Minibinder variants against mimivirus protein L905

The site posed a mixed chemical problem: a strand edge offering backbone hydrogen bonds lay beside nonpolar side chains, with charged residues around them. A binder had to cover this surface while compensating the polar groups it took out of water. The target was the Fe2OG dioxygenase domain of uncharacterized protein L905 from Acanthamoeba polyphaga mimivirus, and the binder had 77 residues. Every structure and binding outcome here was computed, not measured.

Target sequence: KPDQIIVNEYKPGEGLKPHFDRKDYYQNVIIGLSLGSGTIMEFYKNKPIPEKKKIYIPPRSLYIIKDDARYIWKHGIPPRKYDEINGKKIPRETRISITFRNVI

Starting binder: PERKELEAKDLEEAARIIGDIAKENEDKFGSNKVLIVKAEDVKEGGKDYIIVTAILYNLLDNDPDDDIVIIYRIKIN

Modelled complex:
């Protein structure tokens, strides 16, 4: 069903600056397939009050973003060599991200 | 977490069921949520299963107890 597929590789220390997927080009639903390493995806909202939420994306998982999570919250991946989950440092390894989107 | 038991006669049917799980959970959630669907193979008691975990995170709520988790166990044949 998707009509565009983008593959990205992230090595430890590589990240993705907070951004919106292009609102006027892609439809509501964005689907990502995460392979290899786990990572932390951060979501940022400035209004009405600045907020940040961190979500762990496990290896071999699918994540789905739509509605406000797509259009109100920016998302990104901090450029770190490890993630801290429940006080435990987990080293990042190479991650493959496959993003599925529909063009408007 | 909520738990559900399912059966599939082969891997093709299991793949279809996993797609249905992703679609059903996508249809349930609204604004400010992110859905994660993870699948893993498990052998238990000599039988093959696929464990699918659907996690719905609420971006407005930092309490992990408010995240919705559904675990599906799909028995193969």

At the start, the binder's second strand paired through L35 and V37 with target I64 and L62. Binder V34, Y57 and L59 covered the patch around target F43 and I55, while binder E26 and F29 lay against target I64. Each step was made on, and compared with, the best design so far, called the reference. Residues belong to the binder unless marked as the target's.

Step 1. It seemed from the prediction that I36->K + D61->G left affinity far lower. I36, in the second strand, had rested on target P58 and Y63, and loop residue D61 had made a backbone hydrogen bond to target K53. The variant could not be placed reliably. A charge on a nonpolar surface or a looser loop could have been responsible.

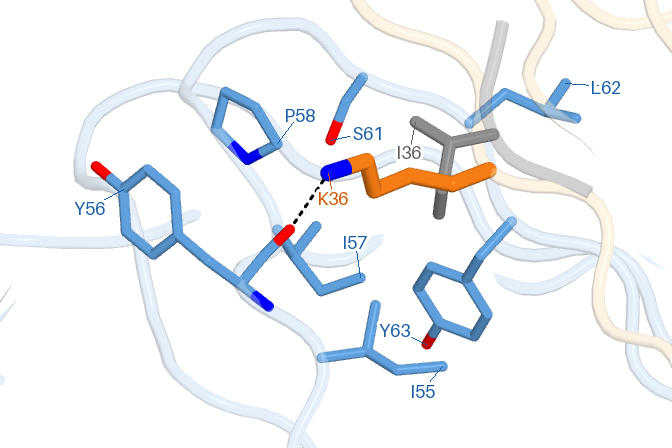
I36->K near target P58 and Y63, with the old side chain gray, the new one orange and target residues blue. The close-ups each come from a single predicted structure, whose polar contacts are dashed; the text counts only contacts that most of the models share.

Step 2. The modelled interface after F29->L + K38->T was plausibly as stable as before. In its loop, L29 still touched target K66 but lost the backbone bond to it and the packing on target I64. In the second strand, T38 kept target P58 and added target S61. Losses and gains may have cancelled, and the reference stood.

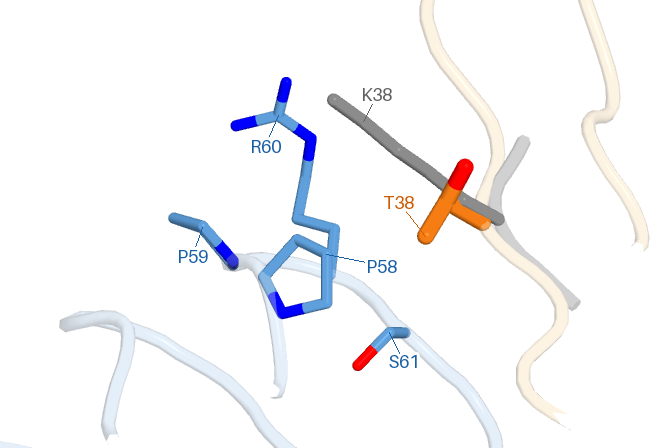
K38->T beside target P58 and S61.

Step 3. With K33->Q + I36->V in the binder's second strand, the complex was predicted to be more stable. K33 had grazed target I64 and A69, and Q33 grazed only the latter. The smaller V36 kept target P58 but left target Y63, while S31 gained backbone bonds with target D68 and A69. The neighbouring loop may have settled better, though neither substitution could be credited alone. This variant became the reference.

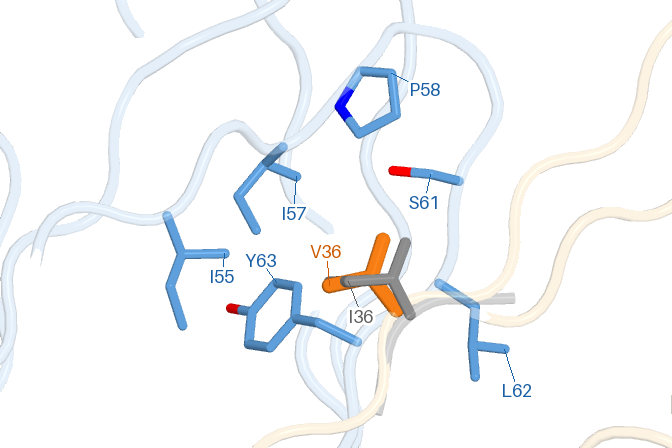
I36->V beside target P58 and Y63.

Step 4. Binding was computed for K38->T + Y57->F, which neither helped nor hurt. F57, in the third strand, lay on target I55 as tyrosine had, suggesting that this contact needed no hydroxyl. New hydrogen bonds joined T38 to target S61 and A39 to target R60, but V36 left target P58 and D41 lost its salt bridge to target R60.

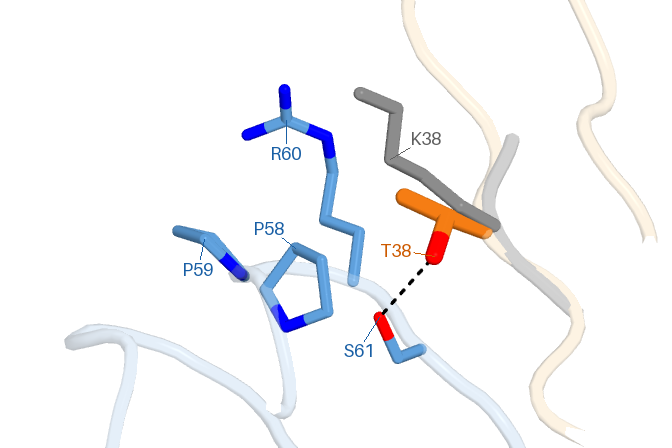
K38->T with target P58, R60 and S61.

Step 5. Introducing F29->L + V34->G greatly decreased predicted affinity, and no dependable binding geometry emerged. Since L29 had been tolerated in step 2, suspicion fell on the second-strand glycine, which removed the side chain covering target F43 and I55 and is a poor strand former.

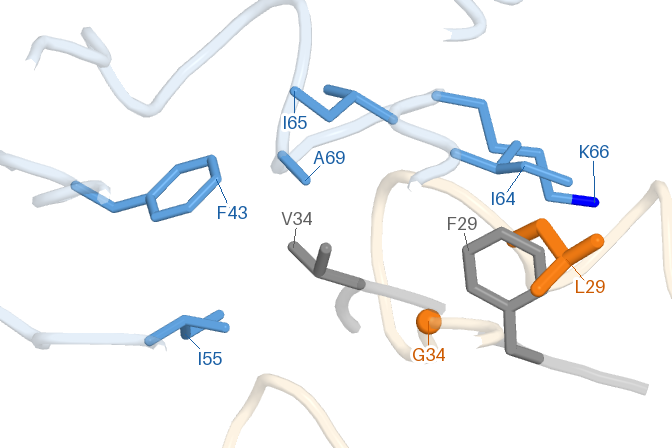
V34->G + F29->L laid onto the reference pose, near target F43, I55, I64 and K66.

Step 6. F29->D + N62->H appeared to leave modelled affinity far lower, with the binder's position uncertain. Loop residue N62 had only brushed target K52 and K53, whereas F29 had lain against target I64 and K66. Trading that ring for a carboxylate beside an isoleucine was the likelier cost.

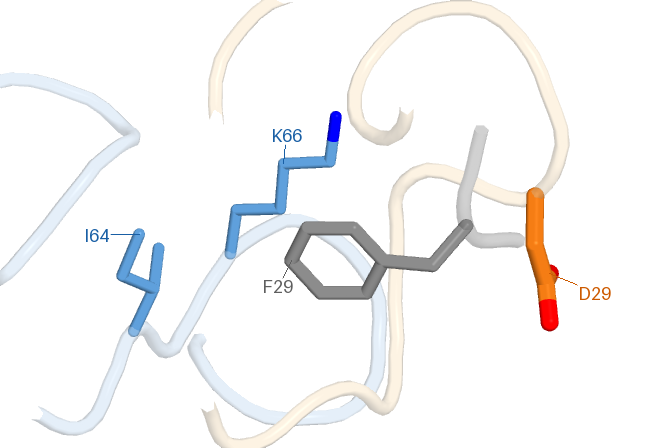
F29->D laid onto the reference pose, beside target I64 and K66.

Step 7. The computed interface after S31->N + N32->M was plausibly much less stable. Both original loop residues had hydrogen-bonded to target D68, with further bonds from S31 to target A69 and from N32 to target W73. No trustworthy pose remained. Methionine lacks the amide of N32, and asparagine may have crowded position 31.

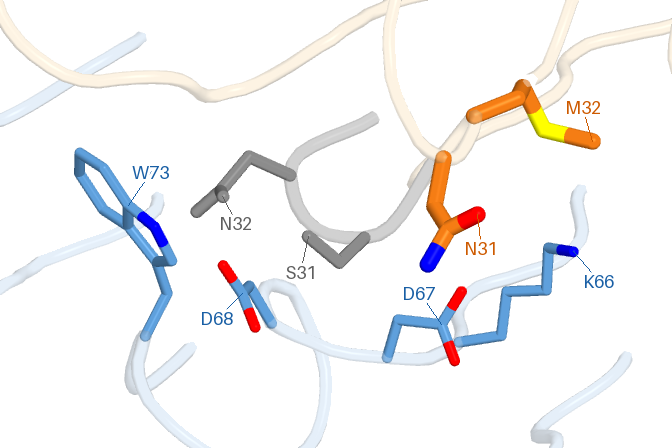
S31->N + N32->M near target D67, D68 and W73.

Step 8. Once the binder acquired E26->K + Y57->R, the complex was expected to be less stable. K26, in the first helix, retained the contacts with target I64 and K66, and R57 still lay on target I55. Hydrogen bonding to target K53 passed from D61 to N62. These contacts did not explain the decline, although added positive charge may have suited this lysine-rich surface poorly.

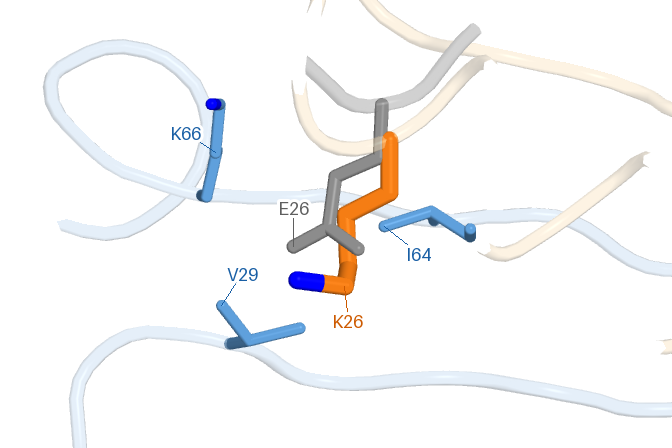
E26->K near target V29, I64 and K66.

Step 9. Evaluated in the model, N32->H + A39->E made no clear difference to binding. H32 preserved the hydrogen bonds to target D68 and W73 and reached target I72. E39, in the second strand, kept its backbone pairing with target R60 and added packing and a salt bridge there. The extra contacts brought no evident benefit, and the pair was not retained.

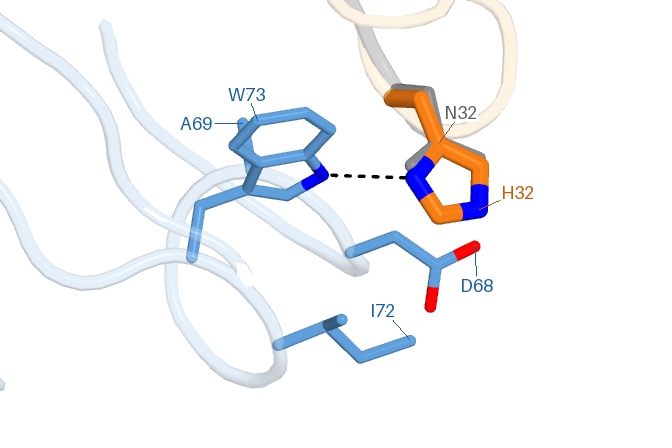
N32->H among target D68, I72 and W73.

Step 10. Introducing K38->T + N62->D left predicted affinity essentially unchanged. D62 only skimmed target K53. The exchange of step 4 recurred: hydrogen bonds to target S61 and R60 appeared, while the V36 packing and D41 salt bridge disappeared. The shared threonine probably drove that trade.

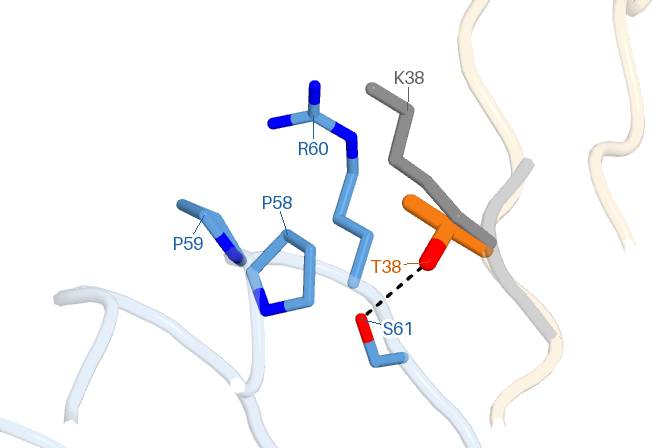
K38->T alongside target P58 through S61.

Step 11. The prediction suggested that L59->Y + N62->W left affinity far lower. Loop residue L59 had nestled among target F43, K53, A69 and W73, while N62 had been peripheral. Tyrosine may have been too large for that space, but without a credible pose its effect could not be separated from the tryptophan's.

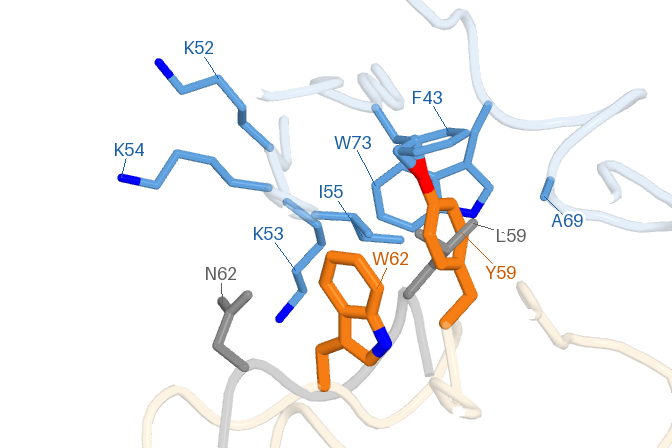
L59->Y + N62->W near target F43, K52, K53 and W73.

Step 12. After F29->Q + V37->L, the modelled interface was plausibly far less stable. L37 kept its backbone pairing with target L62 and added side-chain packing, but Q29 made no lasting contact. E26 came near the like-charged target D67, and the links from S31 to target A69 and D41 to target R60 were lost. As in step 6, a polar residue seemed a poor cover for target I64.

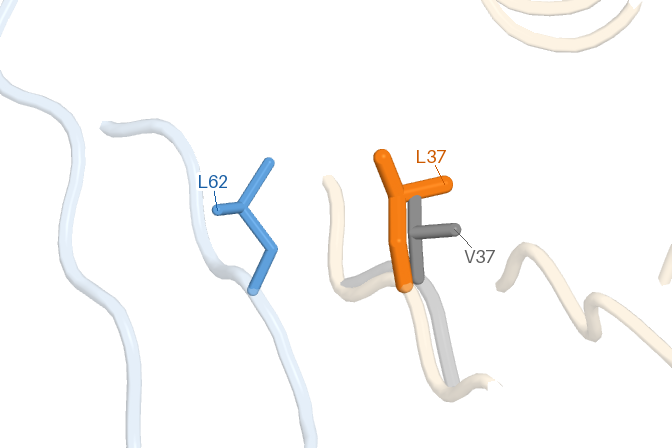
V37->L beside target L62.

Step 13. With A22->G + D41->E, the complex was predicted to be less stable. Position 22 remained at the fringe of target I64, though glycine may have weakened the first helix. In the second strand, E41 lost the salt bridge to target R60 despite keeping its charge, perhaps because the longer chain misplaced the carboxylate.

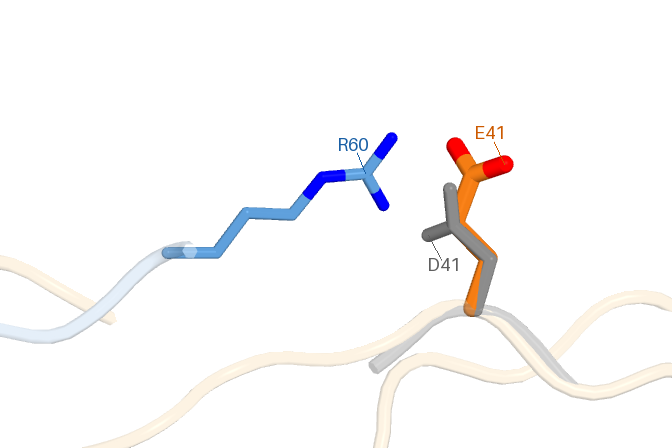
D41->E beside target R60.

Step 14. Binding was modelled for L35->F + L60->M, which hurt it. F35 maintained both backbone pairing and packing with target I64, while loop residue M60 gave up faint contacts with target K45, E51 and W73. A39 and D41 both lost their bonds to target R60, so the bulkier ring may have shifted the far end of the strand.

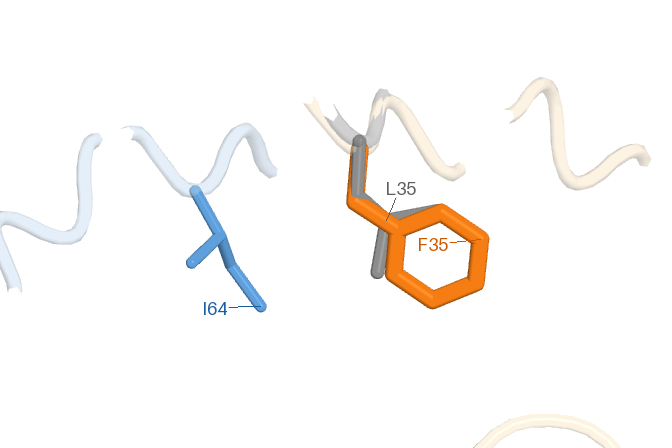
L35->F beside target I64.

Step 15. Introducing N58->D + L59->M decreased computed affinity. D58, ending the third strand, gained a backbone bond to target K53, but M59 no longer reached target A69. S31 also lost a hydrogen bond to target D68, and V36 left target P58. Flexible methionine may have filled the hollow less well than branched leucine.

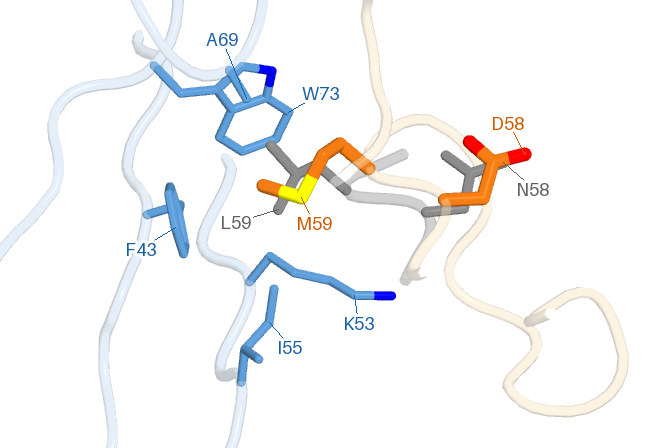
L59->M + N58->D among target F43, K53, A69 and W73.

Step 16. It seemed that F29->L + K38->S left predicted affinity far higher. L29 held target I64 and K66 and added a backbone bond to the latter, while S38 lay against target P58 and S61. A39 gained a backbone bond to target R60, and target K53 gained a backbone bond from binder N58 and a salt bridge from binder D67. The D41 salt bridge and an S31 hydrogen bond were lost. Serine may have fitted more closely than the threonine of step 2, but positions 33 and 36 also differed between those variants. This became the reference.

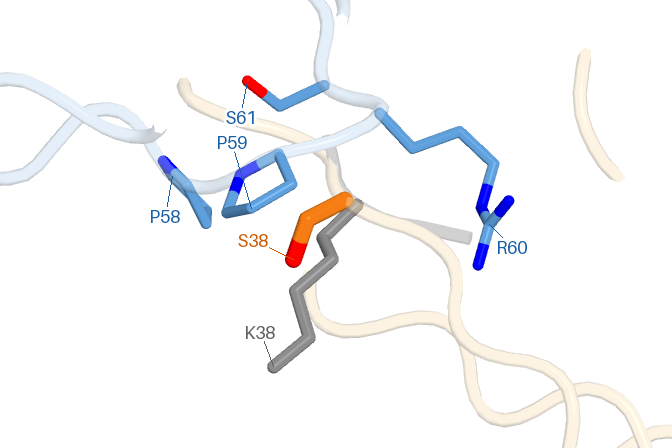
K38->S beside target P58, R60 and S61.

Step 17. The predicted interface after L60->Y + D61->S was plausibly more stable. Where leucine had hardly reached the target, Y60 lay against target K45, D68 and W73 and hydrogen-bonded to the last two. Binder S61 kept the backbone bond to target K53. Y57, L59 and N62 gained contacts with target K53, D68 and K52, respectively, while E26 and S31 lost some of theirs. A ring bearing a hydroxyl seemed well suited to this partly polar rim, although serine may have contributed. Both were carried forward.

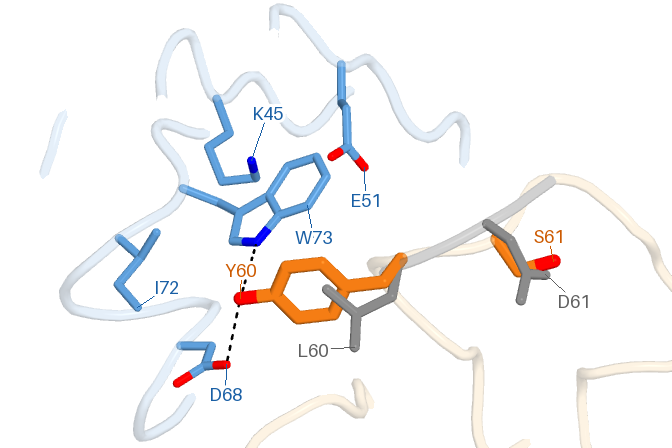
L60->Y + D61->S near target K45, D68 and W73.

Step 18. Given V34->E + L59->V, the complex was expected to be far less stable, and no reliable arrangement was found. V34 and L59 had together covered target F43. Glutamate presumably brought charge into that nonpolar patch, while valine may have been too short to span target F43, A69 and W73.

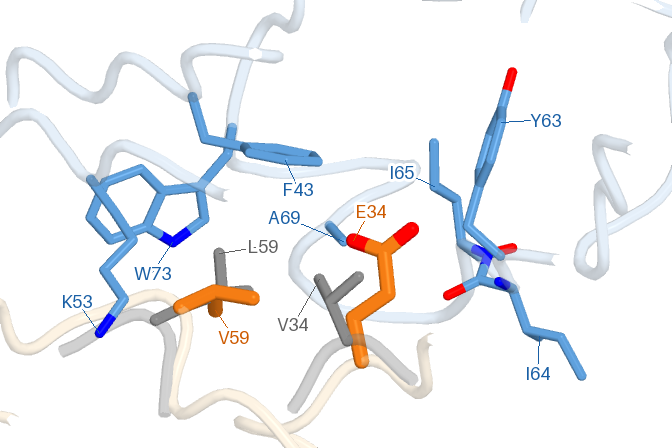
L59->V + V34->E laid onto the reference pose, near target F43, A69 and W73.

The best design came from step 17 and was predicted to bind far better than the start. It carried F29->L + K33->Q + I36->V + K38->S + L60->Y + D61->S.

Final binder: PERKELEAKDLEEAARIIGDIAKENEDKLGSNQVLVVSAEDVKEGGKDYIIVTAILYNLYSNDPDDDIVIIYRIKIN

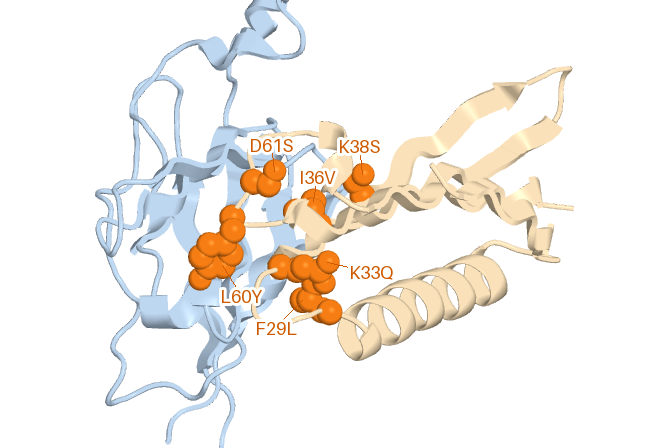
The final complex, with the target pale blue, the binder pale orange and side chains differing from the start as orange spheres.

The predictions favored a binder strand that paired through L35, V37 and A39 with target I64, L62 and R60, with compact side chains at 36 and 38 (valine and serine in the best design). They favored nonpolar cover on either side: leucine or phenylalanine at 29 over target I64, and V34, L59 and an aromatic residue at 57 over the patch of target F43, I55 and W73. At the rim, they favored hydrogen-bonding partners for target D68 and W73, such as S31 and Y60, and backbone bonds and an acidic partner for target K53. The D41 salt bridge was dispensable.

Because substitutions came in pairs, what to avoid remained an inference. The largest predicted losses accompanied polar residues at 29, glycine or charge at 34, charge at 36, a larger or smaller residue at 59, and replacement of the S31 and N32 pair by asparagine and methionine.